# Designing a minibinder against a SeqA N-terminal domain-containing protein

The target was the negative modulator of initiation of replication SeqA N-terminal domain-containing protein from Erythrobacteraceae, possibly just one domain of it.

Target sequence: MEMKQIEIDFEVYQAIEAERRSFSEPANAALRRLIGIESGYSDDDESFASLDDGAWSSKGVTLPEETSLRMEYNGSVKRAFISKGKWKTPRGIFNGPSPAAAAVATTKDGKTPTLNGWIYWRAKLPGTREWVPIQELRDKAKGR

Starting minibinder sequence: SMFEKEIRKKIIELLEKFGIKGIKVKEEPTKEELKELILYLLEENADELVKKIGEDEDMKFFREMNRVLIVVIAHQ

Predicted complex (target, then binder):
Amino acid sequence: MEMKQIEIDFEVYQAIEAERRSFSEPANAALRRLIGIESGYSDDDESFASLDDGAWSSKGVTLPEETSLRMEYNGSVKRAFISKGKWKTPRGIFNGPSPAAAAVATTKDGKTPTLNGWIYWRAKLPGTREWVPIQELRDKAKGR
Amino acid sequence: SMFEKEIRKKIIELLEKFGIKGIKVKEEPTKEELKELILYLLEENADELVKKIGEDEDMKFFREMNRVLIVVIAHQ
């Protein structure tokens, strides 16, 4: 496939990045989807998870796209959110609660604690008012 | 540059949207100064913001500003 280069402004760039479903998805695929051209590209078999509206699932728990996450560590609040199936934080993008917790709890001098993120994070699902420890969600999924 | 101007504008828009006062934004910030400002807002200023606007609004601000941070980090 022959590729072309164009200059785009910040607003266009932001729209393309917001449409991207994963870090590995080419920007061209996101752009084709945004403007309505059928795409033959897909990340892999896991692209169905990207097509499932960006939810993250593990251990019987599903956190939808836009789920808010917070935890307290050493007297301060640390935060994350679910987008495109990932844990997004100011410290990076992660595949689960423990690496996200370790990242946001990493000290300024680079010391990274070992944390069980299931114990630390609380979630507020879209459309709800309550913050629930994600360990409770996991326990409910297990012990139904 | 134009990129920094757009990021600065977006930061100010978000601060106004959520009623956040007392944040000074440099007139012509560098990309690194913008990154440092956003990290301050998302990490060091978080406890005060929660007290002022509540947890729900704080999380909305956090999501929108974190998306701005991702754009800044990705920019070459």
């Amino acid at each position: 496939m022959e590729m072309k280069q164009i200059e785009i402004d910040f607003e266009v760039y932001q729209a393309i990045e917001a449409e991207r479903r994963s870090f590995s998805e080419p920007a061209n695929a996101a752009l084709r989807r945004l403007i309505g051209i059928e795409s033959g590209y897909s990340d892999d078999d896991e692209s169905f998870a990207s097509l499932d509206d960006g939810a993250w699932s593990s251990k019987g728990v599903t956190l939808p796209e836009e789920t808010s996450l917070r935890m307290e560590y050493n007297g301060s609040v640390k935060r994350a959110f679910i987008s495109k199936g990932k844990w997004k934080t100011p410290r990076g993008i992660f595949n689960g609660p423990s690496p996200a917790a370790a990242a946001v709890a990493t000290t300024k001098d680079g010391k990274t604690p070992t944390l069980n993120g299931w114990i630390y994070w609380r979630a507020k699902l879209p459309g709800t008012r309550e913050w629930v420890p994600i360990q409770e969600l996991r326990d409910k999924a297990k012990g139904r | 540059s134009m990129f920094e101007k757009e990021i600065r504008k977006k930061i100010i828009e978000l601060l106004e949207k959520f009623g956040i006062k007392g944040i000074k934004v440099k007139e012509e910030p560098t990309k690194e100064e913008l990154k440092e400002l956003i990290l301050y807002l998302l990490e060091e200023n978080a406890d005060e913001l929660v007290k002022k606007i509540g947890e729900d609004e704080d999380m909305k601000f956090f999501r929108e500003m974190n998306r701005v941070l991702i754009v800044v980090i990705a920019h070459q």

All structures and binding changes here were predicted by a computational model, and none was measured.

## The target's strands and the binder's second and third helices

Step 1, Met59→Leu + Arg63→Ile, scored far below the starting design, which remained the incumbent. In the binder's third helix, Met59 had rested against the target's Ser68, Arg79 and Trp131. Binder Arg63 had formed a salt bridge with target Glu66, hydrogen-bonded to Ser68 and leaned on Phe81. The variant could not be placed reliably, perhaps because shorter, branched side chains fitted this surface poorly.

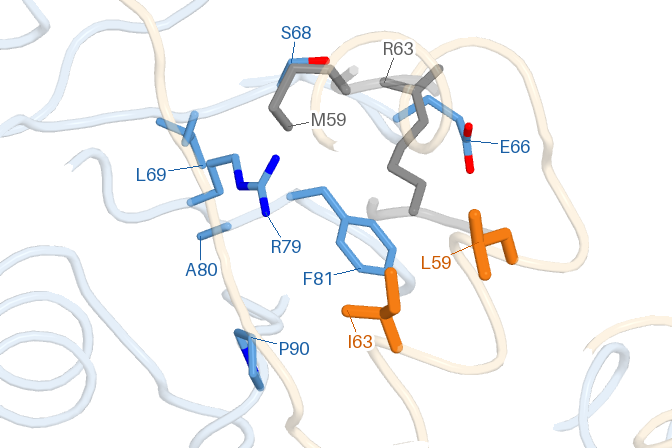
Met59→Leu + Arg63→Ile, laid onto the earlier pose near the target's Glu66, Ser68, Arg79 and Phe81, with old side chains gray, new ones orange and target residues blue. Only one of the repeated predictions is pictured each time, with dashes for its possible hydrogen bonds; the text goes by what most predictions agree on, which may be fewer bonds.

In step 2, Leu42→Ala + Arg63→Gln ranked lower than the incumbent. Ala42, in the second helix, kept a backbone hydrogen bond to target Arg79 but no longer reached Pro90. Gln63 preserved the contacts with target Ser68 and Phe81, while a hydrogen bond to the Glu66 backbone replaced the salt bridge. Binder Arg67 also lost its bridge to Glu66. New contacts with the target's Phe10, Gln14 and Glu17 apparently did not compensate.

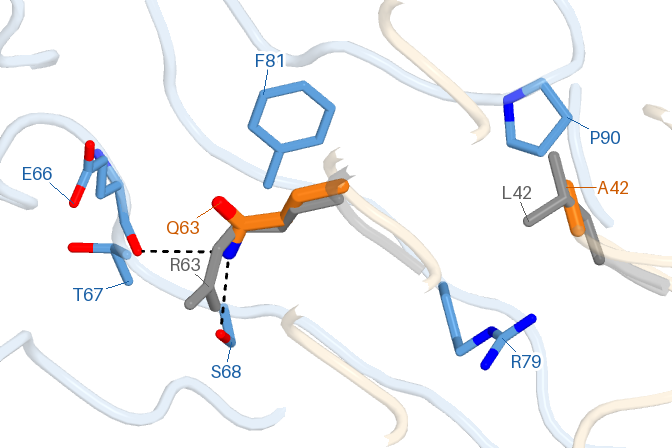
Leu42→Ala + Arg63→Gln beside the target's Glu66, Ser68, Arg79, Phe81 and Pro90.

Step 3, Phe3→Trp + Leu39→Asn, was predicted to be harmful. Position 3, in the binder's first helix, had no lasting contact with the target in either form, and both side chains at 39 only grazed target Pro90. The contacts did not explain the decline.

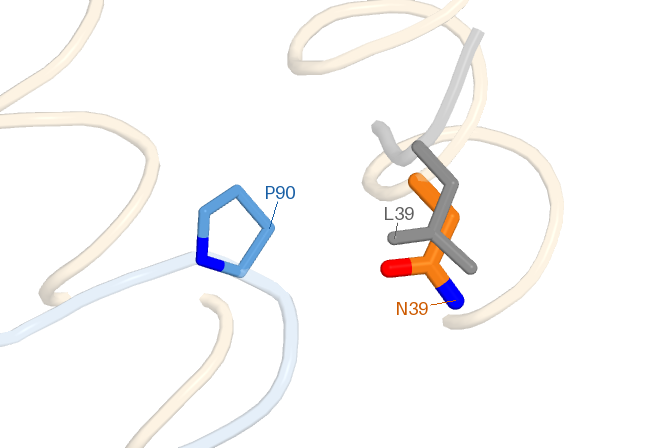
Leu39→Asn near the target's Pro90.

## The target's Pro90 loop and its surroundings

Glu43→Ile + Ala46→Leu, step 4, was predicted to diminish binding sharply. Binder Glu43 had lain against target Pro90 and Arg91 and paired its charge with the arginine, whereas Ile43 touched only the proline. Leu46 made firmer contact with target Arg79 than alanine had, but binder Leu42 lost its backbone hydrogen bond to that residue. The missing charge pair was a plausible cause, though the edits were not separated.

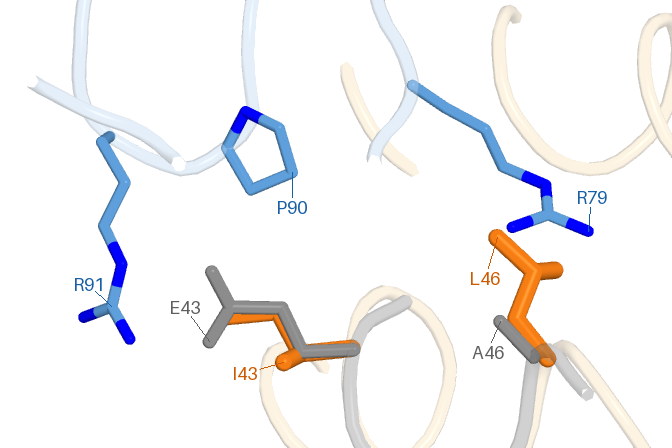
Glu43→Ile + Ala46→Leu with the target's Arg79, Pro90 and Arg91.

Step 5 introduced Leu42→Met + Val71→Tyr and ranked much lower. Binder Leu42 had sat against target Pro90, while Val71, in the third helix, had no persistent target contact. Methionine preserves hydrophobic character and tyrosine adds considerable bulk, but the model found no dependable arrangement in which to judge either.

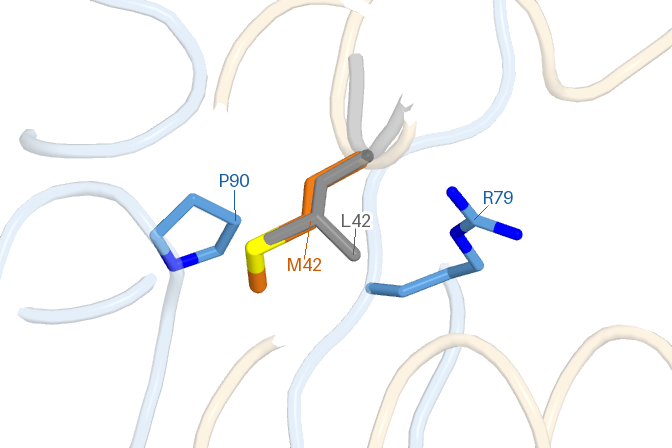
Leu42→Met, laid onto the earlier pose, near the target's Arg79 and Pro90.

With Leu41→Lys + Phe62→Glu, step 6 fell far below the incumbent, and its placement was again uncertain. The binder's Phe62 ring had spanned target Arg79, Ala80, Phe81 and Pro90, and glutamate would bring a charge onto that largely nonpolar patch. Lysine at 41, where leucine had brushed target Arg79, might also have brought like charges together.

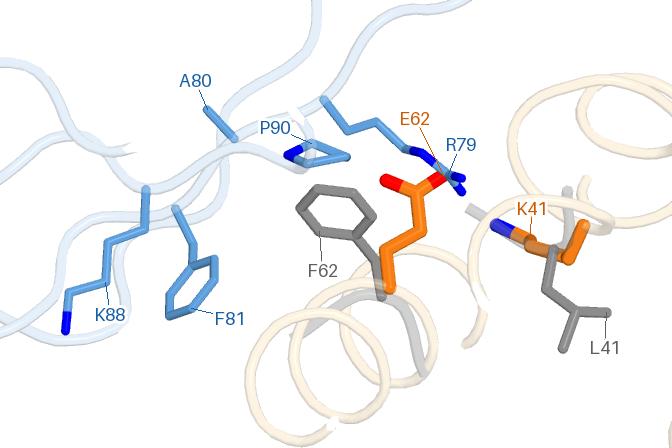
Leu41→Lys + Phe62→Glu, laid onto the earlier pose, by the target's Arg79, Ala80, Phe81 and Pro90.

Step 7, Glu43→Ala + Asp47→Glu, was predicted to be very harmful and yielded no trustworthy complex. Binder Asp47 had only skimmed target Ser76 and Val77, and its replacement kept the charge. Alanine at 43 removed the acid that paired with target Arg91, which made it the likelier culprit.

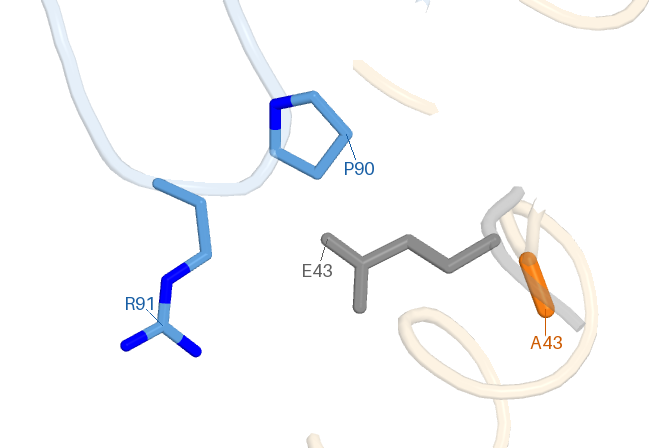
Glu43→Ala beside the target's Pro90 and Arg91.

In step 8, Leu39→Met + Leu69→Trp scored below the incumbent. Met39 settled against target Pro90, which leucine had only grazed. Trp69, in the third helix, kept its predecessor's contact with that proline and added a hydrogen bond to its backbone. However, the binder shifted, gaining a backbone hydrogen bond from Leu41 to target Arg79 while its Arg67 left target Phe81. Extra bulk around the proline may have displaced the helices.

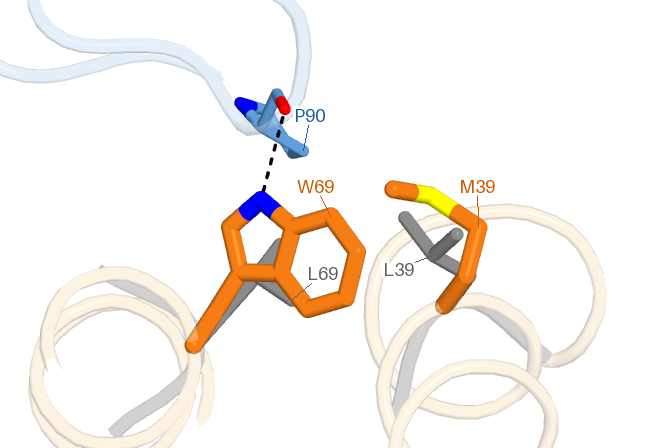
Leu39→Met + Leu69→Trp around the target's Pro90.

Leu42→Phe + Ala74→Leu ranked far lower in step 9. These edits enlarged the binder side chain resting on target Pro90 and another, late in the third helix, with no stable target contact. No reliable binding arrangement emerged, so the contacts could not reveal the cause.

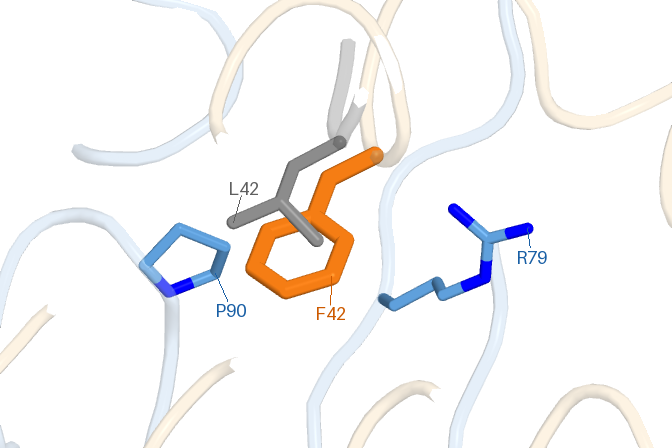
Leu42→Phe near the target's Arg79 and Pro90.

Step 10, Glu43→Tyr + Val71→Met, was predicted to diminish binding greatly, and the model could not settle on a placement. Tyrosine can stack against proline or arginine, but it lacks the negative charge that binder Glu43 had offered target Arg91. The larger side chain at binder position 71 may also have contributed.

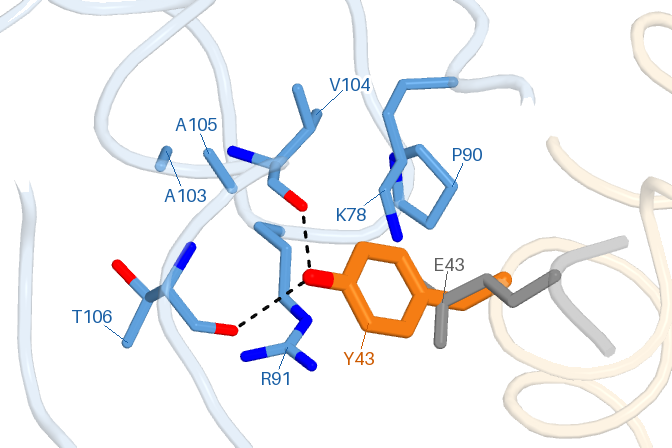
Glu43→Tyr among the target's Lys78, Pro90, Arg91 and Ala103 to Thr106.

For step 11, Glu43→Thr + Asp58→Gly scored far below the incumbent, again without a credible complex. The edits removed the binder acids that had paired with target Arg91 and Arg79, respectively. Glycine also left no side chain to cover Arg79 and could have loosened the third helix.

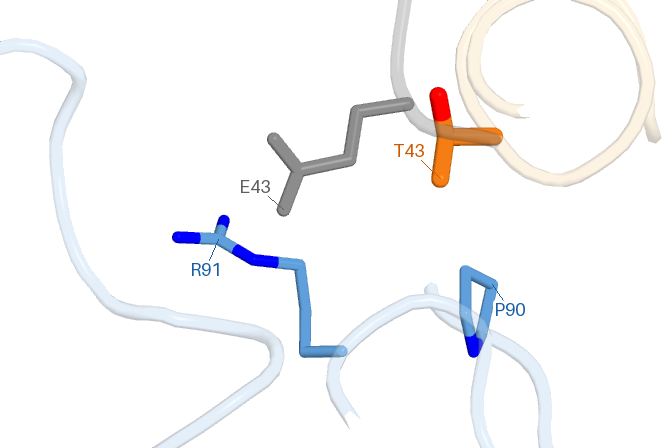
Glu43→Thr next to the target's Pro90 and Arg91.

## Around the target's Phe81 and Arg79

Step 12, Phe62→Met + Arg63→Met, was predicted to be strongly harmful. Both binder residues had rested on target Phe81, and the variant had no well-defined position on the target. Methionine offers neither the broad, rigid face of phenylalanine nor the charge and hydrogen bonding of arginine, so either loss could have mattered.

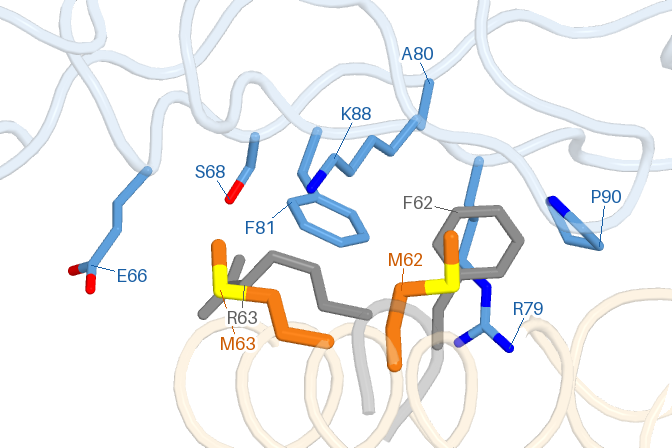
Phe62→Met + Arg63→Met near the target's Glu66, Ser68, Arg79, Phe81 and Pro90.

Asn66→Phe + Ile73→Val, step 13, scored above the starting design and became the incumbent. In the third helix, Asn66 had touched only target Phe81, whereas the new ring also reached Lys88 and Thr89. Val73 met target Phe23, where isoleucine had made no regular contact. Binder Ala46 and Ile70 gained contacts with target Arg79 and Glu17, respectively, and Leu41 gained a backbone hydrogen bond to Arg79. Binder Arg63 and Arg67 both lost their salt bridges to target Glu66, and Arg67 left Phe81. Broader nonpolar packing probably outweighed these losses, although neither edit was tested alone.

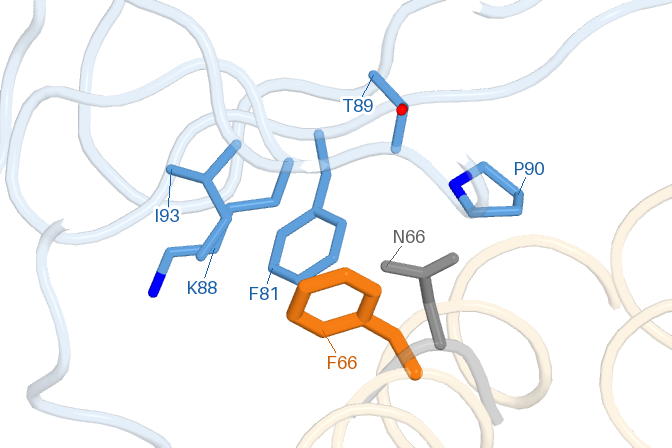
Asn66→Phe against the target's Phe81, Lys88, Thr89, Pro90 and Ile93.

Step 14, Lys10→Glu + Asp58→Phe, was predicted to boost binding greatly, and both edits joined those of step 13 in the new incumbent. In the first helix, Lys10 had rested on target Phe10, while Glu10 only brushed Gln14. Binder Asp58 had bridged to target Arg70 and Arg79; Phe58 gave up those charge pairs but lay against Arg79, whose flat, cationic tip is a natural partner for an aromatic ring. Binder Asp47 and Glu55 now formed salt bridges to Arg79, as binder residues 41, 42 and 46 lost their contacts with it. The arginine thus had both a cover and neighbouring acids, a plausible source of the gain, though Glu10 may have shared the credit.

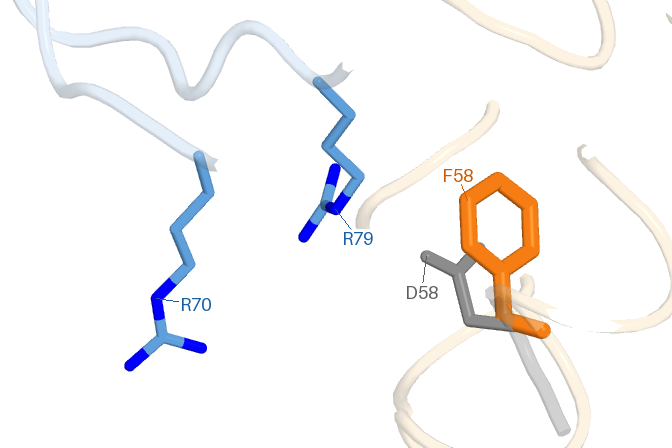
Asp58→Phe beside the target's Arg70 and Arg79.

In step 15, Leu42→Phe + Met59→Leu ranked far below this incumbent. Phe42 still contacted target Pro90. Leu59 kept target Ser68 but touched Trp131 in place of Arg79, and binder Glu55 likewise traded its bridge to Arg79 for a hydrogen bond to Trp131. Together with step 1, this suggested that unbranched methionine suited position 59 better than leucine.

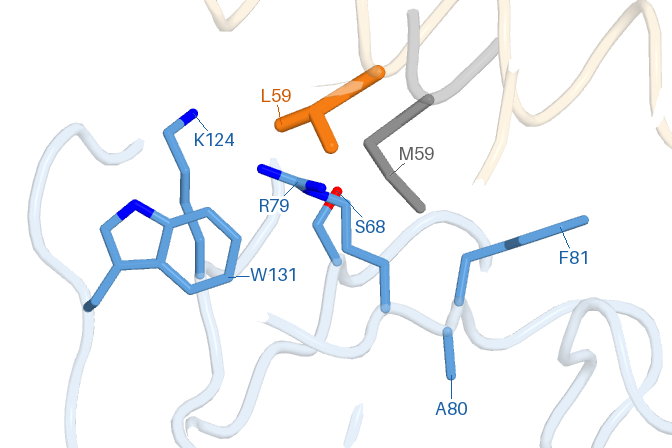
Met59→Leu among the target's Ser68, Arg79, Phe81, Lys124 and Trp131.

Step 16, Phe58→Trp + Phe66→Met, was predicted to diminish binding. Trp58 stayed on target Arg79, but binder Met59 lost hold of that residue. In the incumbent, binder Phe66 reached target Phe81, Lys88, Thr89 and Ile93; methionine retained only Phe81 and Thr89. The reduced coverage may have outweighed a new contact between binder His75 and target Tyr13.

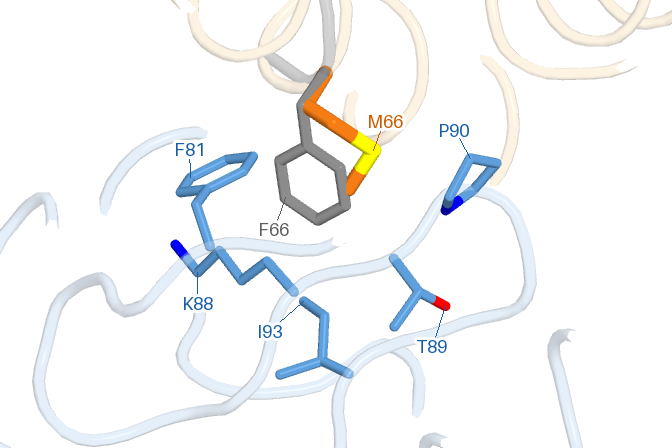
Phe66→Met with the target's Phe81, Lys88, Thr89, Pro90 and Ile93.

Glu6→Lys + Arg63→His scored far lower in step 17. Glu6, in the binder's first helix, had leaned on target Phe10, and lysine did not maintain that contact. His63 touched target Glu66 and Phe81 just as arginine had. A weaker positive charge near Glu66 might have mattered, but the small contact change hardly accounted for so large a fall.

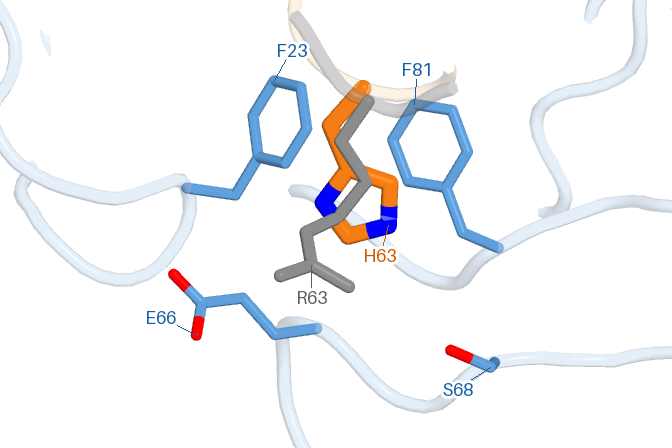
Arg63→His near the target's Phe23, Glu66, Ser68 and Phe81.

## The flanks at the target's Gln14 and Pro90

Step 18, Leu42→Phe + Val71→Ser, ranked about level with the incumbent, which was retained. Phe42 stayed on target Pro90, while Ser71 gave up the contacts that valine had by then made with target Gln14 and Glu17. Binder Met59 also left target Arg79, and binder Leu69 left Pro90. Phenylalanine at 42 was thus tolerable here, which pointed toward Leu59 as the problem in step 15, unless Ser71 was compensating.

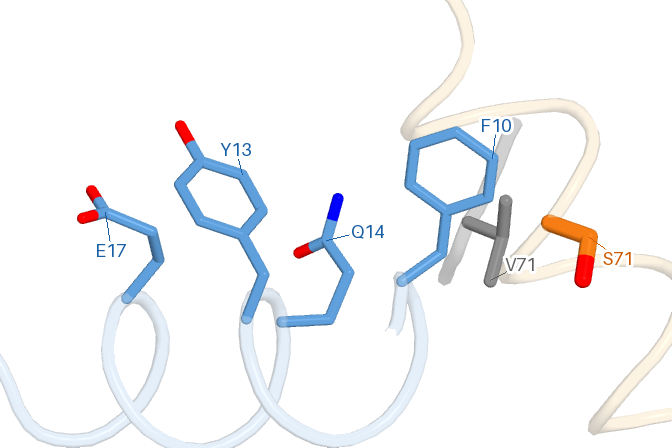
Val71→Ser facing the target's Phe10, Tyr13, Gln14 and Glu17.

In step 19, Leu42→Thr + Glu43→Asp was predicted to be harmless but offered no clear gain, so it was not carried forward. Both new side chains touched target Pro90, and Asp43 kept the salt bridge to Arg91 while adding another to Lys78. Binder Asp47 gained a hydrogen bond to the backbone of target Val77, and binder Phe62 reached Thr89. Every neutral replacement at 43 had accompanied a large drop, so this result suggested that charge mattered more than length.

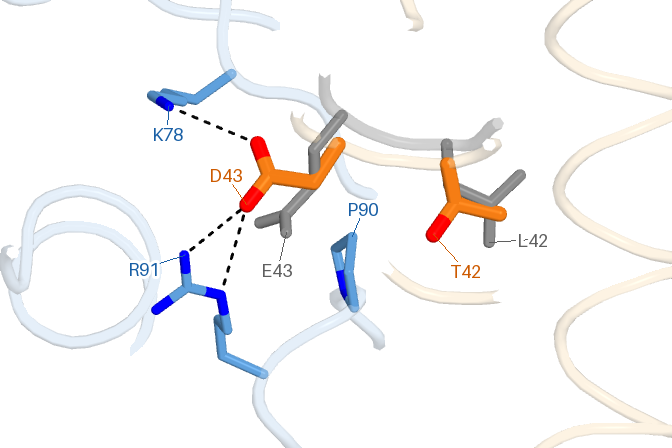
Leu42→Thr + Glu43→Asp by the target's Lys78, Pro90 and Arg91.

## The whole interface

The best design came from step 14 and carried Lys10→Glu + Asp58→Phe + Asn66→Phe + Ile73→Val. It ranked far above the start, and its interface was predicted with confidence.

Final sequence: SMFEKEIRKEIIELLEKFGIKGIKVKEEPTKEELKELILYLLEENADELVKKIGEDEFMKFFREMFRVLIVVVAHQ

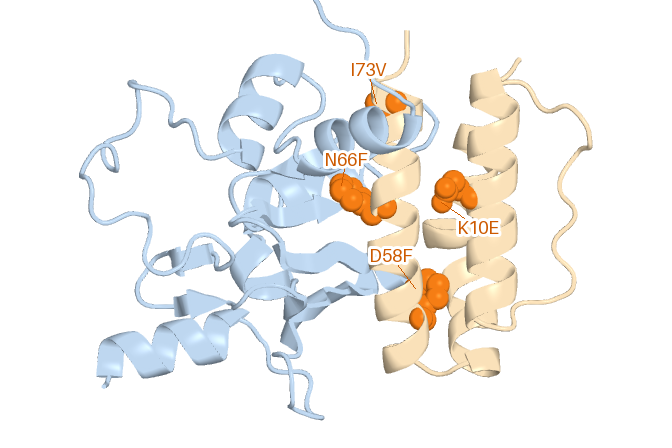
The final complex, with the target pale blue, the binder pale orange and the side chains that differ from the start as orange spheres.

Because every step combined edits, preferences at single positions remained inferences. The predictions favored an aromatic stripe along the binder's third helix: Phe58 on target Arg79, Phe62 across Arg79, Ala80, Phe81 and Pro90, and Phe66 over Phe81, Lys88, Thr89 and Ile93. Beside it they favored flexible Met59 near target Ser68 and Arg79, and Arg63 against target Glu66 and Phe81. Binder Ile70 and Val73 extended the packing to target Phe23.

Around this core, the predictions favored acids facing the target's basic residues, most clearly glutamate or aspartate at binder position 43 for Arg91. In the best design, binder Asp47 and Glu55 also paired with target Arg79, Glu55 with Arg70, Glu44 with Lys108 and Asp56 with Lys124. Binder position 42 accepted leucine, phenylalanine or threonine against target Pro90 in that design.

The changes to avoid, on these predictions, were a neutral residue at binder position 43, leucine at 59, loss of the rings at 62 or 66, and replacement of Arg63. Added bulk at 69 or 71 also appeared only in lower-ranking variants.